Student: The target is a YqcC-like domain-containing protein from Gammaproteobacteria.

Target sequence: MASHHQIESLLIDLEASLRNSGLWAAESPGAEALASTEPFAVDTMPLQGWLQFIFIPRMRVLLEAGAPMPANCAVLPVAQEAFDSVNRDLFAVIASLDKLISEA

Starting minibinder: NNSKNYFFEYLQMSLEEFAEFRKIIRAGKNGMSKEKFIESLRKFRSEIKDEEIKEFIQELIEQIKRQ

A model of the two together, with the target as the first chain:
Amino acid sequence: MASHHQIESLLIDLEASLRNSGLWAAESPGAEALASTEPFAVDTMPLQGWLQFIFIPRMRVLLEAGAPMPANCAVLPVAQEAFDSVNRDLFAVIASLDKLISEA
Amino acid sequence: NNSKNYFFEYLQMSLEEFAEFRKIIRAGKNGMSKEKFIESLRKFRSEIKDEEIKEFIQELIEQIKRQ
Repeated sequence: MASHHQIESLLIDLEASLRNSGLWAAESPGAEALASTEPFAVDTMPLQGWLQFIFIPRMRVLLEAGAPMPANCAVLPVAQEAFDSVNRDLFAVIASLDKLISEA
Repeated sequence: NNSKNYFFEYLQMSLEEFAEFRKIIRAGKNGMSKEKFIESLRKFRSEIKDEEIKEFIQELIEQIKRQ
């Protein structure tokens, strides 16, 4: 219950961190790209696109449902491969999300 | 540890499947009876082919039943 509110807050922080890093897109990549069924949509969009258009909206639906959180959220390793190491604030938010989602 | 198997499969749900799931969740939050909410989730689950997504939906159903 408290962790769901913290996760909601971290999703807001994730959006802010993506915007501050210049990684937030003004336009959707389109329905075909969003229809990807590959992990992290690696075939149709960069990782920031997956975060913006898939991860954040779908996590919000889980939180709205009061749904069980998955035990093994591990976005940080993929982010560390995809993003420049200067993105410390972004990594910190993702690390917190991984932890809280996995513990919920 | 079945929760591990659900997370990335849920995030890989097709766009059409996710849109339907979202509608069901929002109807459940907006005054749908518990029984109808569970029934809608069961019907949705029956349309899903991916076994891990089906397991995720079943776990959600069981959680709602316990509430």

All structures and binding changes here are computed predictions, not measurements.

The first mutant is p.Phe8Met + p.Gln63Tyr. In the binder, Phe8 on helix 1 touches target Phe40, while Gln63 on helix 4 meets target Pro68 and hydrogen-bonds to Gly66's backbone. What happens?

Tutor: Predicted affinity rises, making this the reference for further edits. Met8 touches target Pro39 as well as Phe40, and Tyr63 keeps glutamine's contacts while also resting against target Gly66. Broader loop packing may help, though neither edit can be credited alone.

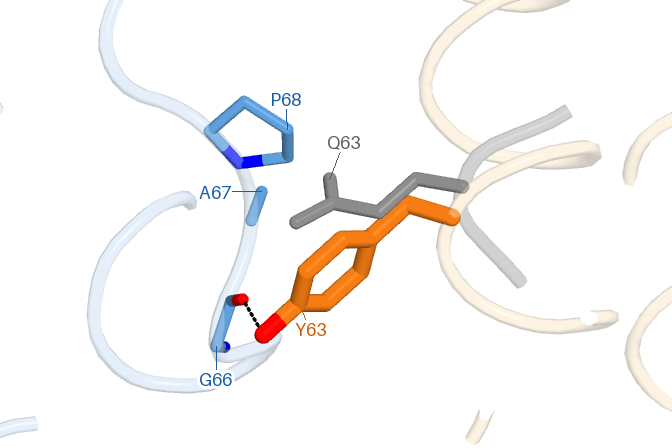
Binder edit p.Gln63Tyr, with the old side chain gray, the new one orange, and target Gly66, Ala67 and Pro68 blue. Throughout, dashed lines are the polar contacts of just the one model drawn; the text goes by what most predictions agree on, which may be fewer bonds.

Student: What about p.Lys4Arg? This loop lysine only grazes target Ala71 and Asn72.

Tutor: Computed binding is about the same, so the reference stays. Arginine finds no lasting contact, which may be why the swap matters little.

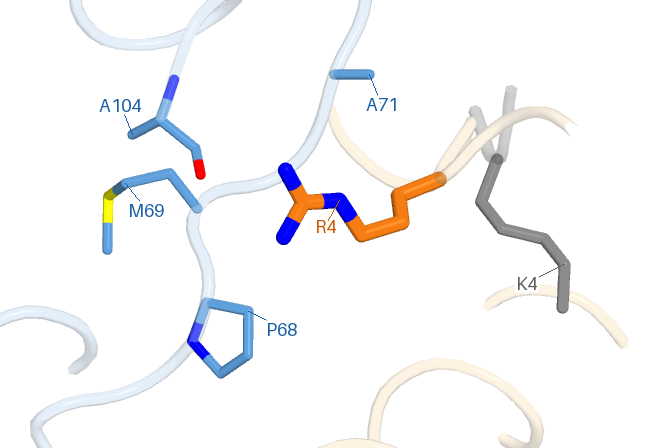
Edit p.Lys4Arg near target Met69 and Ala71.

Student: And p.Met8Trp, where methionine lies against target Pro39 and Phe40?

Tutor: Predicted affinity holds level, and Met8 remains. Tryptophan reaches target Phe40, Trp50, Cys73 and the Asn72 backbone, but binder Gln12 loses its hydrogen bond to target Thr37. Gains and losses may cancel.

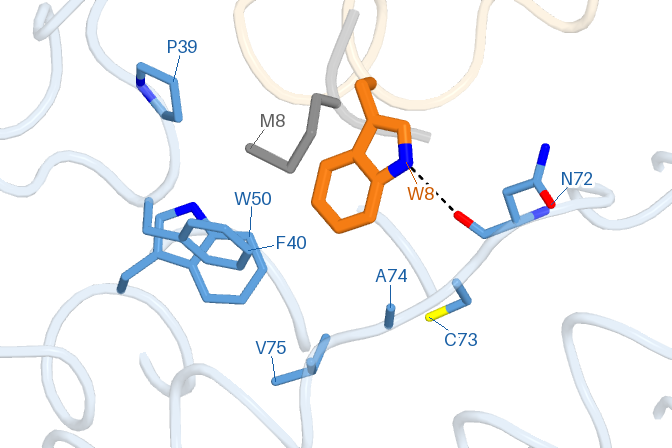
Edit p.Met8Trp with target Phe40, Trp50 and Cys73.

Student: In p.Tyr6Phe + p.Ile25Arg, the tyrosine touches target Pro70, and the helix 2 isoleucine touches target Val61, Glu64 and Ala65.

Tutor: That mutant is a far poorer predicted binder, with no reliable placement on the target. A charge probably suits the Val61 and Ala65 patch badly, though the lost hydroxyl could also matter.

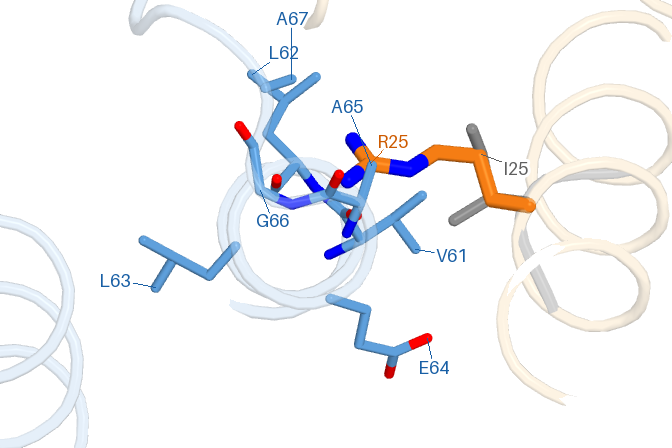
Edit p.Ile25Arg, overlaid on the reference pose, with target Val61, Glu64 and Ala65.

Student: How about p.Ile25Tyr + p.Arg26Lys? The isoleucine covers that same patch, and Arg26 forms a salt bridge with target Glu64.

Tutor: Predicted affinity falls steeply, and the binding position is again uncertain. Tyrosine may be too bulky, or lysine may pair less well with the glutamate.

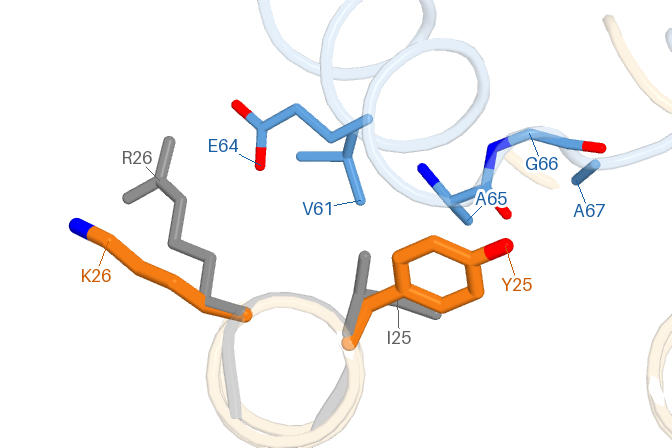
Edits p.Ile25Tyr + p.Arg26Lys, overlaid on the reference pose, with target Val61 and Glu64.

Student: What does p.Leu11Glu do? This helix 1 leucine nestles against target Trp50, Phe55 and Arg58, and its backbone hydrogen-bonds to that arginine.

Tutor: Computed binding goes down sharply, leaving no trustworthy arrangement. Despite the nearby arginine, burying a carboxylate against aromatic rings is probably too costly.

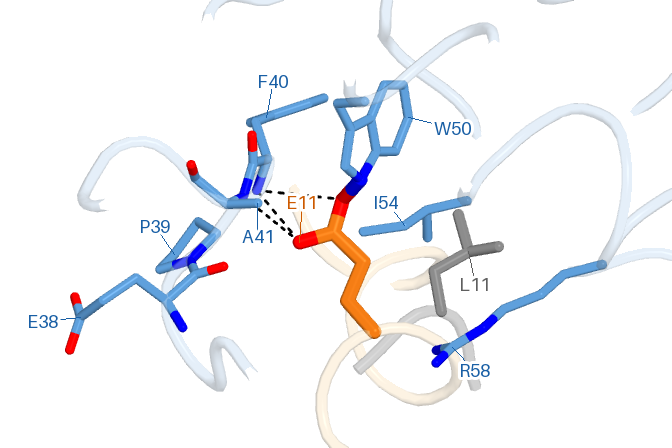
Edit p.Leu11Glu among target Phe40, Trp50 and Arg58.

Student: And p.Met8Ile, replacing the methionine on target Pro39 and Phe40?

Tutor: It is predicted to bind more weakly. Isoleucine keeps only Phe40, and binder Ile25 loses target Glu64. A side chain branching close to the backbone may fit this helical site poorly.

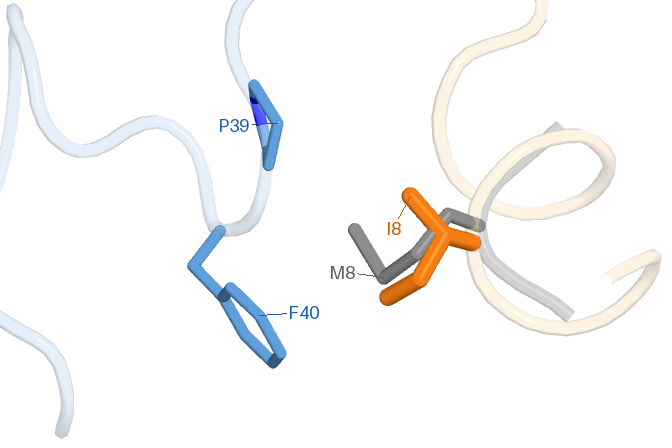
Edit p.Met8Ile beside target Pro39 and Phe40.

Student: With p.Tyr63Phe, we replace a tyrosine that touches target Gly66 and Pro68 and hydrogen-bonds to the Gly66 backbone.

Tutor: Predicted affinity hardly moves, so Tyr63 stays. Phenylalanine keeps the packing without the hydrogen bond, suggesting the hydroxyl is dispensable.

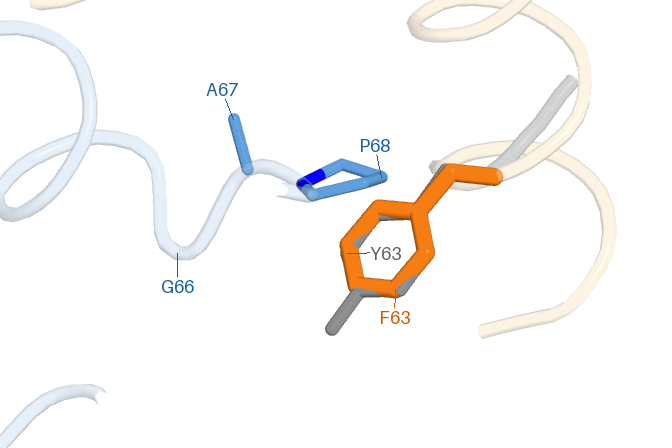
Edit p.Tyr63Phe against target Gly66 and Pro68.

Student: What of p.Phe7Leu? That helix 1 ring contacts target Phe55, Pro70, Asn72 and Cys73.

Tutor: This mutant is predicted to bind more tightly and becomes the reference. Leu7 sits against target Met59, Pro70 and Cys73, and binder Leu60 gains target Ala65. The smaller hydrophobic side chain may let the binder settle more snugly.

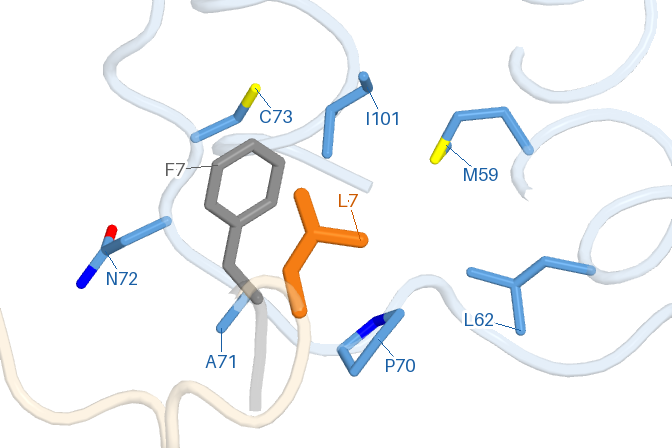
Edit p.Phe7Leu with target Met59, Pro70 and Cys73.

Student: Take p.Gln12Ser + p.Tyr63Gln. Gln12 touches target Glu38 and Pro39; Tyr63 now touches target Met1 and Gly66 through Pro68.

Tutor: Computed binding is essentially unchanged, and neither edit is kept. Ser12 meets target Thr37, Gln63 retains target Pro68, and binder Gln67 hydrogen-bonds to target Gly66's backbone, perhaps offsetting the lost packing.

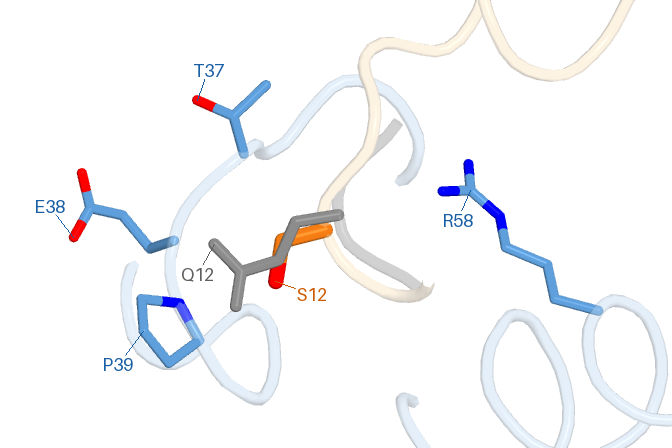
Edit p.Gln12Ser near target Thr37, Glu38 and Pro39.

Student: And p.Met8Phe + p.Gln12Met? Here Met8 touches target Phe40, and Gln12 touches target Glu38 and Pro39.

Tutor: It is a comparable predicted binder, so the reference stands. Phe8 reaches target Phe40, Trp50, Cys73 and Val75, while Met12 keeps only Pro39. As with tryptophan, extra contacts need not bring a predicted gain.

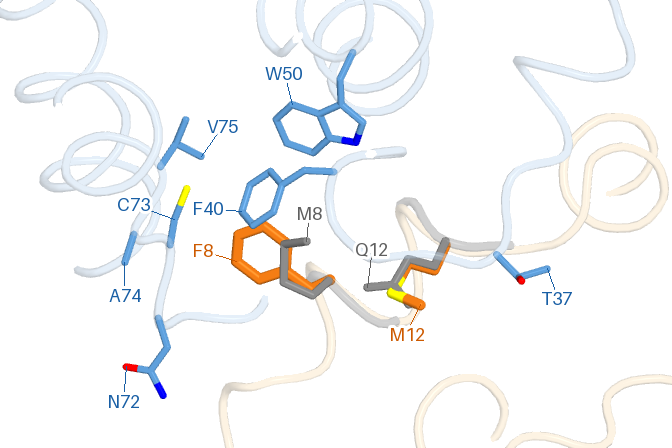
Edits p.Met8Phe + p.Gln12Met with target Thr37, Phe40 and Trp50.

Student: In p.Lys4Arg + p.Glu59Thr, the lysine brushes target Ala71, and the helix 4 glutamate has no stable target partner.

Tutor: Computed binding goes up, giving a new reference. Arg4 forms a backbone-to-backbone hydrogen bond with target Ala71, and Thr59 grazes target Pro68. Binder Tyr6 gains target Leu62 and a hydrogen bond to Pro68's backbone. Since arginine alone is neutral in an earlier background, Thr59 or the combination may be responsible.

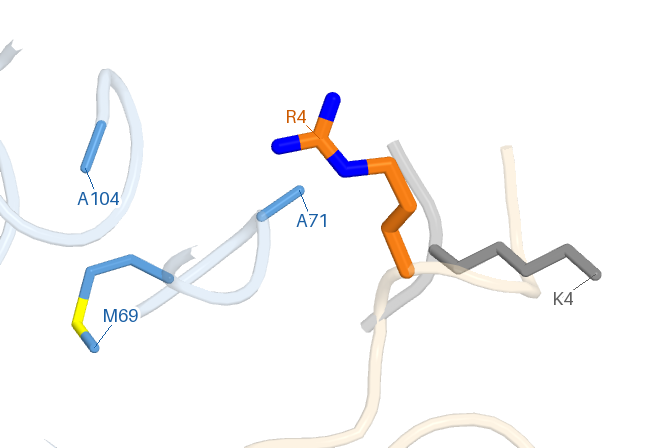
Edit p.Lys4Arg beside target Met69, Ala71 and Ala104.

Student: What about p.Met8Val, at the contact with target Phe40?

Tutor: Predicted affinity falls a long way. Valine makes no lasting contact, and those new Arg4 and Tyr6 interactions vanish. Branched like isoleucine but shorter, it probably cannot reach the ring.

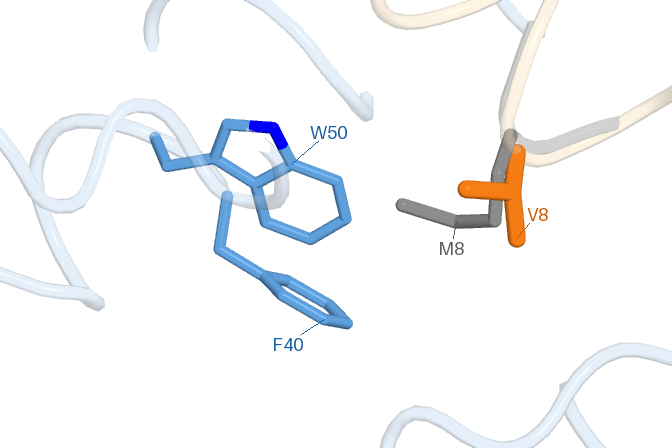
Edit p.Met8Val with target Phe40 and Trp50.

Student: How does p.Ala19Glu + p.Lys29Arg fare? On helix 2, Ala19 has no regular target contact, and Lys29 leans on target Glu64.

Tutor: It is a poorer predicted binder. Arg29 adds a salt bridge to Glu64 and Glu19 stays unengaged, but binder Arg4 and Tyr6 lose their hydrogen bonds to the target. The local contacts don't explain those distant losses.

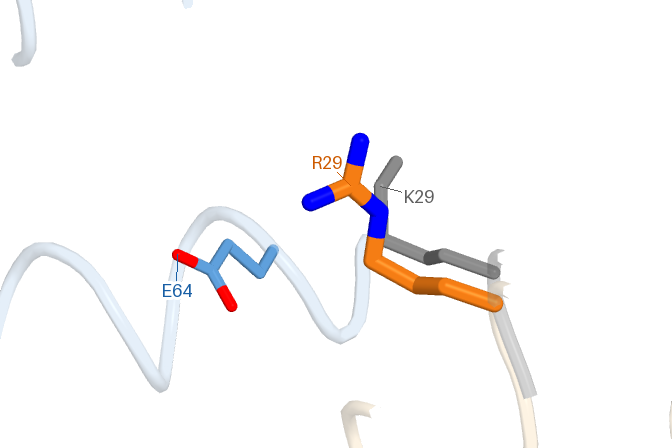
Edit p.Lys29Arg beside target Glu64.

Student: And p.Asn5Glu + p.Phe18Val? The loop asparagine skims target Ala71 and Asn72; the helix 2 phenylalanine covers target Arg58 and Val61.

Tutor: This one is predicted to bind far more weakly. Glu5 hydrogen-bonds to Asn72, but Val18 misses Val61, and binder Tyr10 loses its hydrogen bond to target Leu62. Lost ring coverage is a plausible cause, though the edits aren't separated.

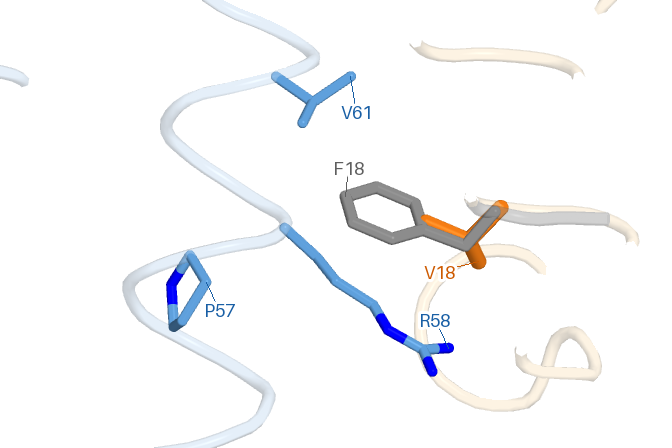
Edit p.Phe18Val with target Pro57, Arg58 and Val61.

Student: What follows from p.Tyr10Phe? This helix 1 tyrosine lies against target Arg58 and Leu62, hydrogen-bonding to both backbones.

Tutor: Computed binding goes down. Phe10 keeps only the Leu62 packing, and binder Tyr6 and Gln12 also lose hydrogen bonds. Unlike Tyr63's hydroxyl, this one seems to anchor its helix.

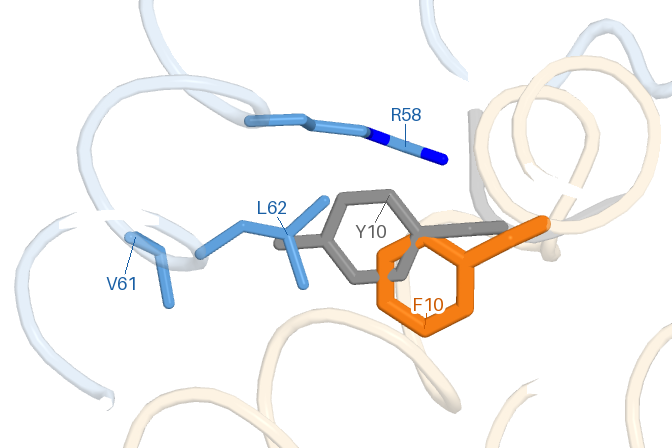
Edit p.Tyr10Phe against target Arg58, Val61 and Leu62.

Student: Consider p.Phe18Tyr + p.Phe21Gln. Both helix 2 rings touch target Val61, and Phe18 also touches target Arg58.

Tutor: Predicted affinity drops greatly, and no dependable pose emerges. Adding polar groups around Val61 probably disrupts a hydrophobic cluster, but either edit could dominate.

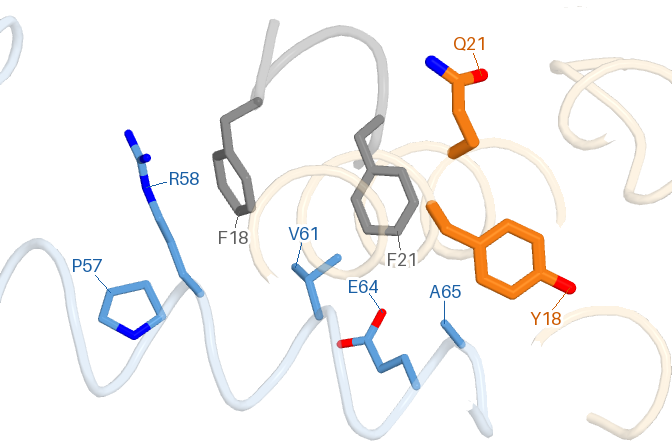
Edits p.Phe18Tyr + p.Phe21Gln, overlaid on the reference pose, with target Arg58 and Val61.

Student: And p.Arg4Leu + p.Ser14Asp, both in loops? Arg4 has its backbone bond to target Ala71, and Ser14 lightly brushes target Arg58.

Tutor: The mutant is predicted to bind more weakly. Neither new residue holds a target contact, and binder Tyr6 slips off target Leu62. Losing the backbone bond may contribute, and aspartate gains no compensating salt bridge.

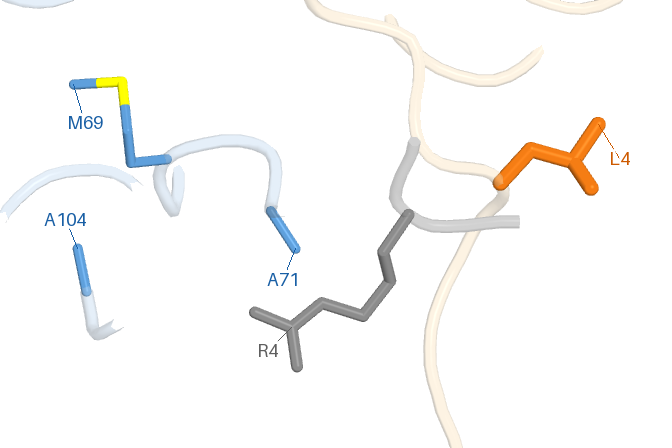
Edit p.Arg4Leu near target Met69 and Ala71.

Student: Which design comes out best overall?

Tutor: The one carrying p.Lys4Arg + p.Phe7Leu + p.Phe8Met + p.Glu59Thr + p.Gln63Tyr. It is a far better predicted binder than the start, with a confidently modelled interface.

Its sequence: NNSRNYLMEYLQMSLEEFAEFRKIIRAGKNGMSKEKFIESLRKFRSEIKDEEIKEFIQTLIEYIKRQ

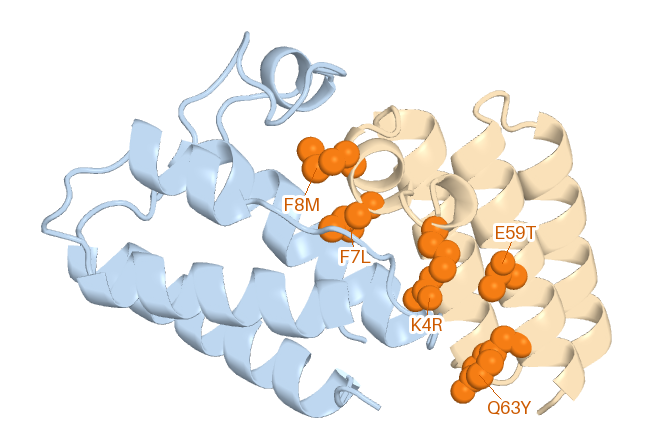
The final complex, with the target pale blue, the binder pale orange and side chains that differ from the start as orange spheres.

Student: So what does this target want from a binder?

Tutor: The predictions favor a hydrophobic face edged with hydrogen bonds to the target's backbone. On binder helix 1, that means leucine at 7 against target Pro70 and Cys73, tyrosine at 10 bonding to target Arg58 and Leu62, and leucine at 11 against target Trp50 and Phe55. Position 8 suits methionine or an aromatic ring reaching target Phe40.

On helix 2, they favor keeping Phe18, Phe21 and Ile25 around target Val61, with Arg26 opposite target Glu64, though that evidence comes from paired edits. Binder Arg4 and Thr59 are favored together, while positions 12 and 63 appear tolerant.

They disfavor valine or isoleucine at 8, removing Tyr10's hydroxyl, a negative charge at 11, and smaller or more polar side chains in the helix 2 cluster.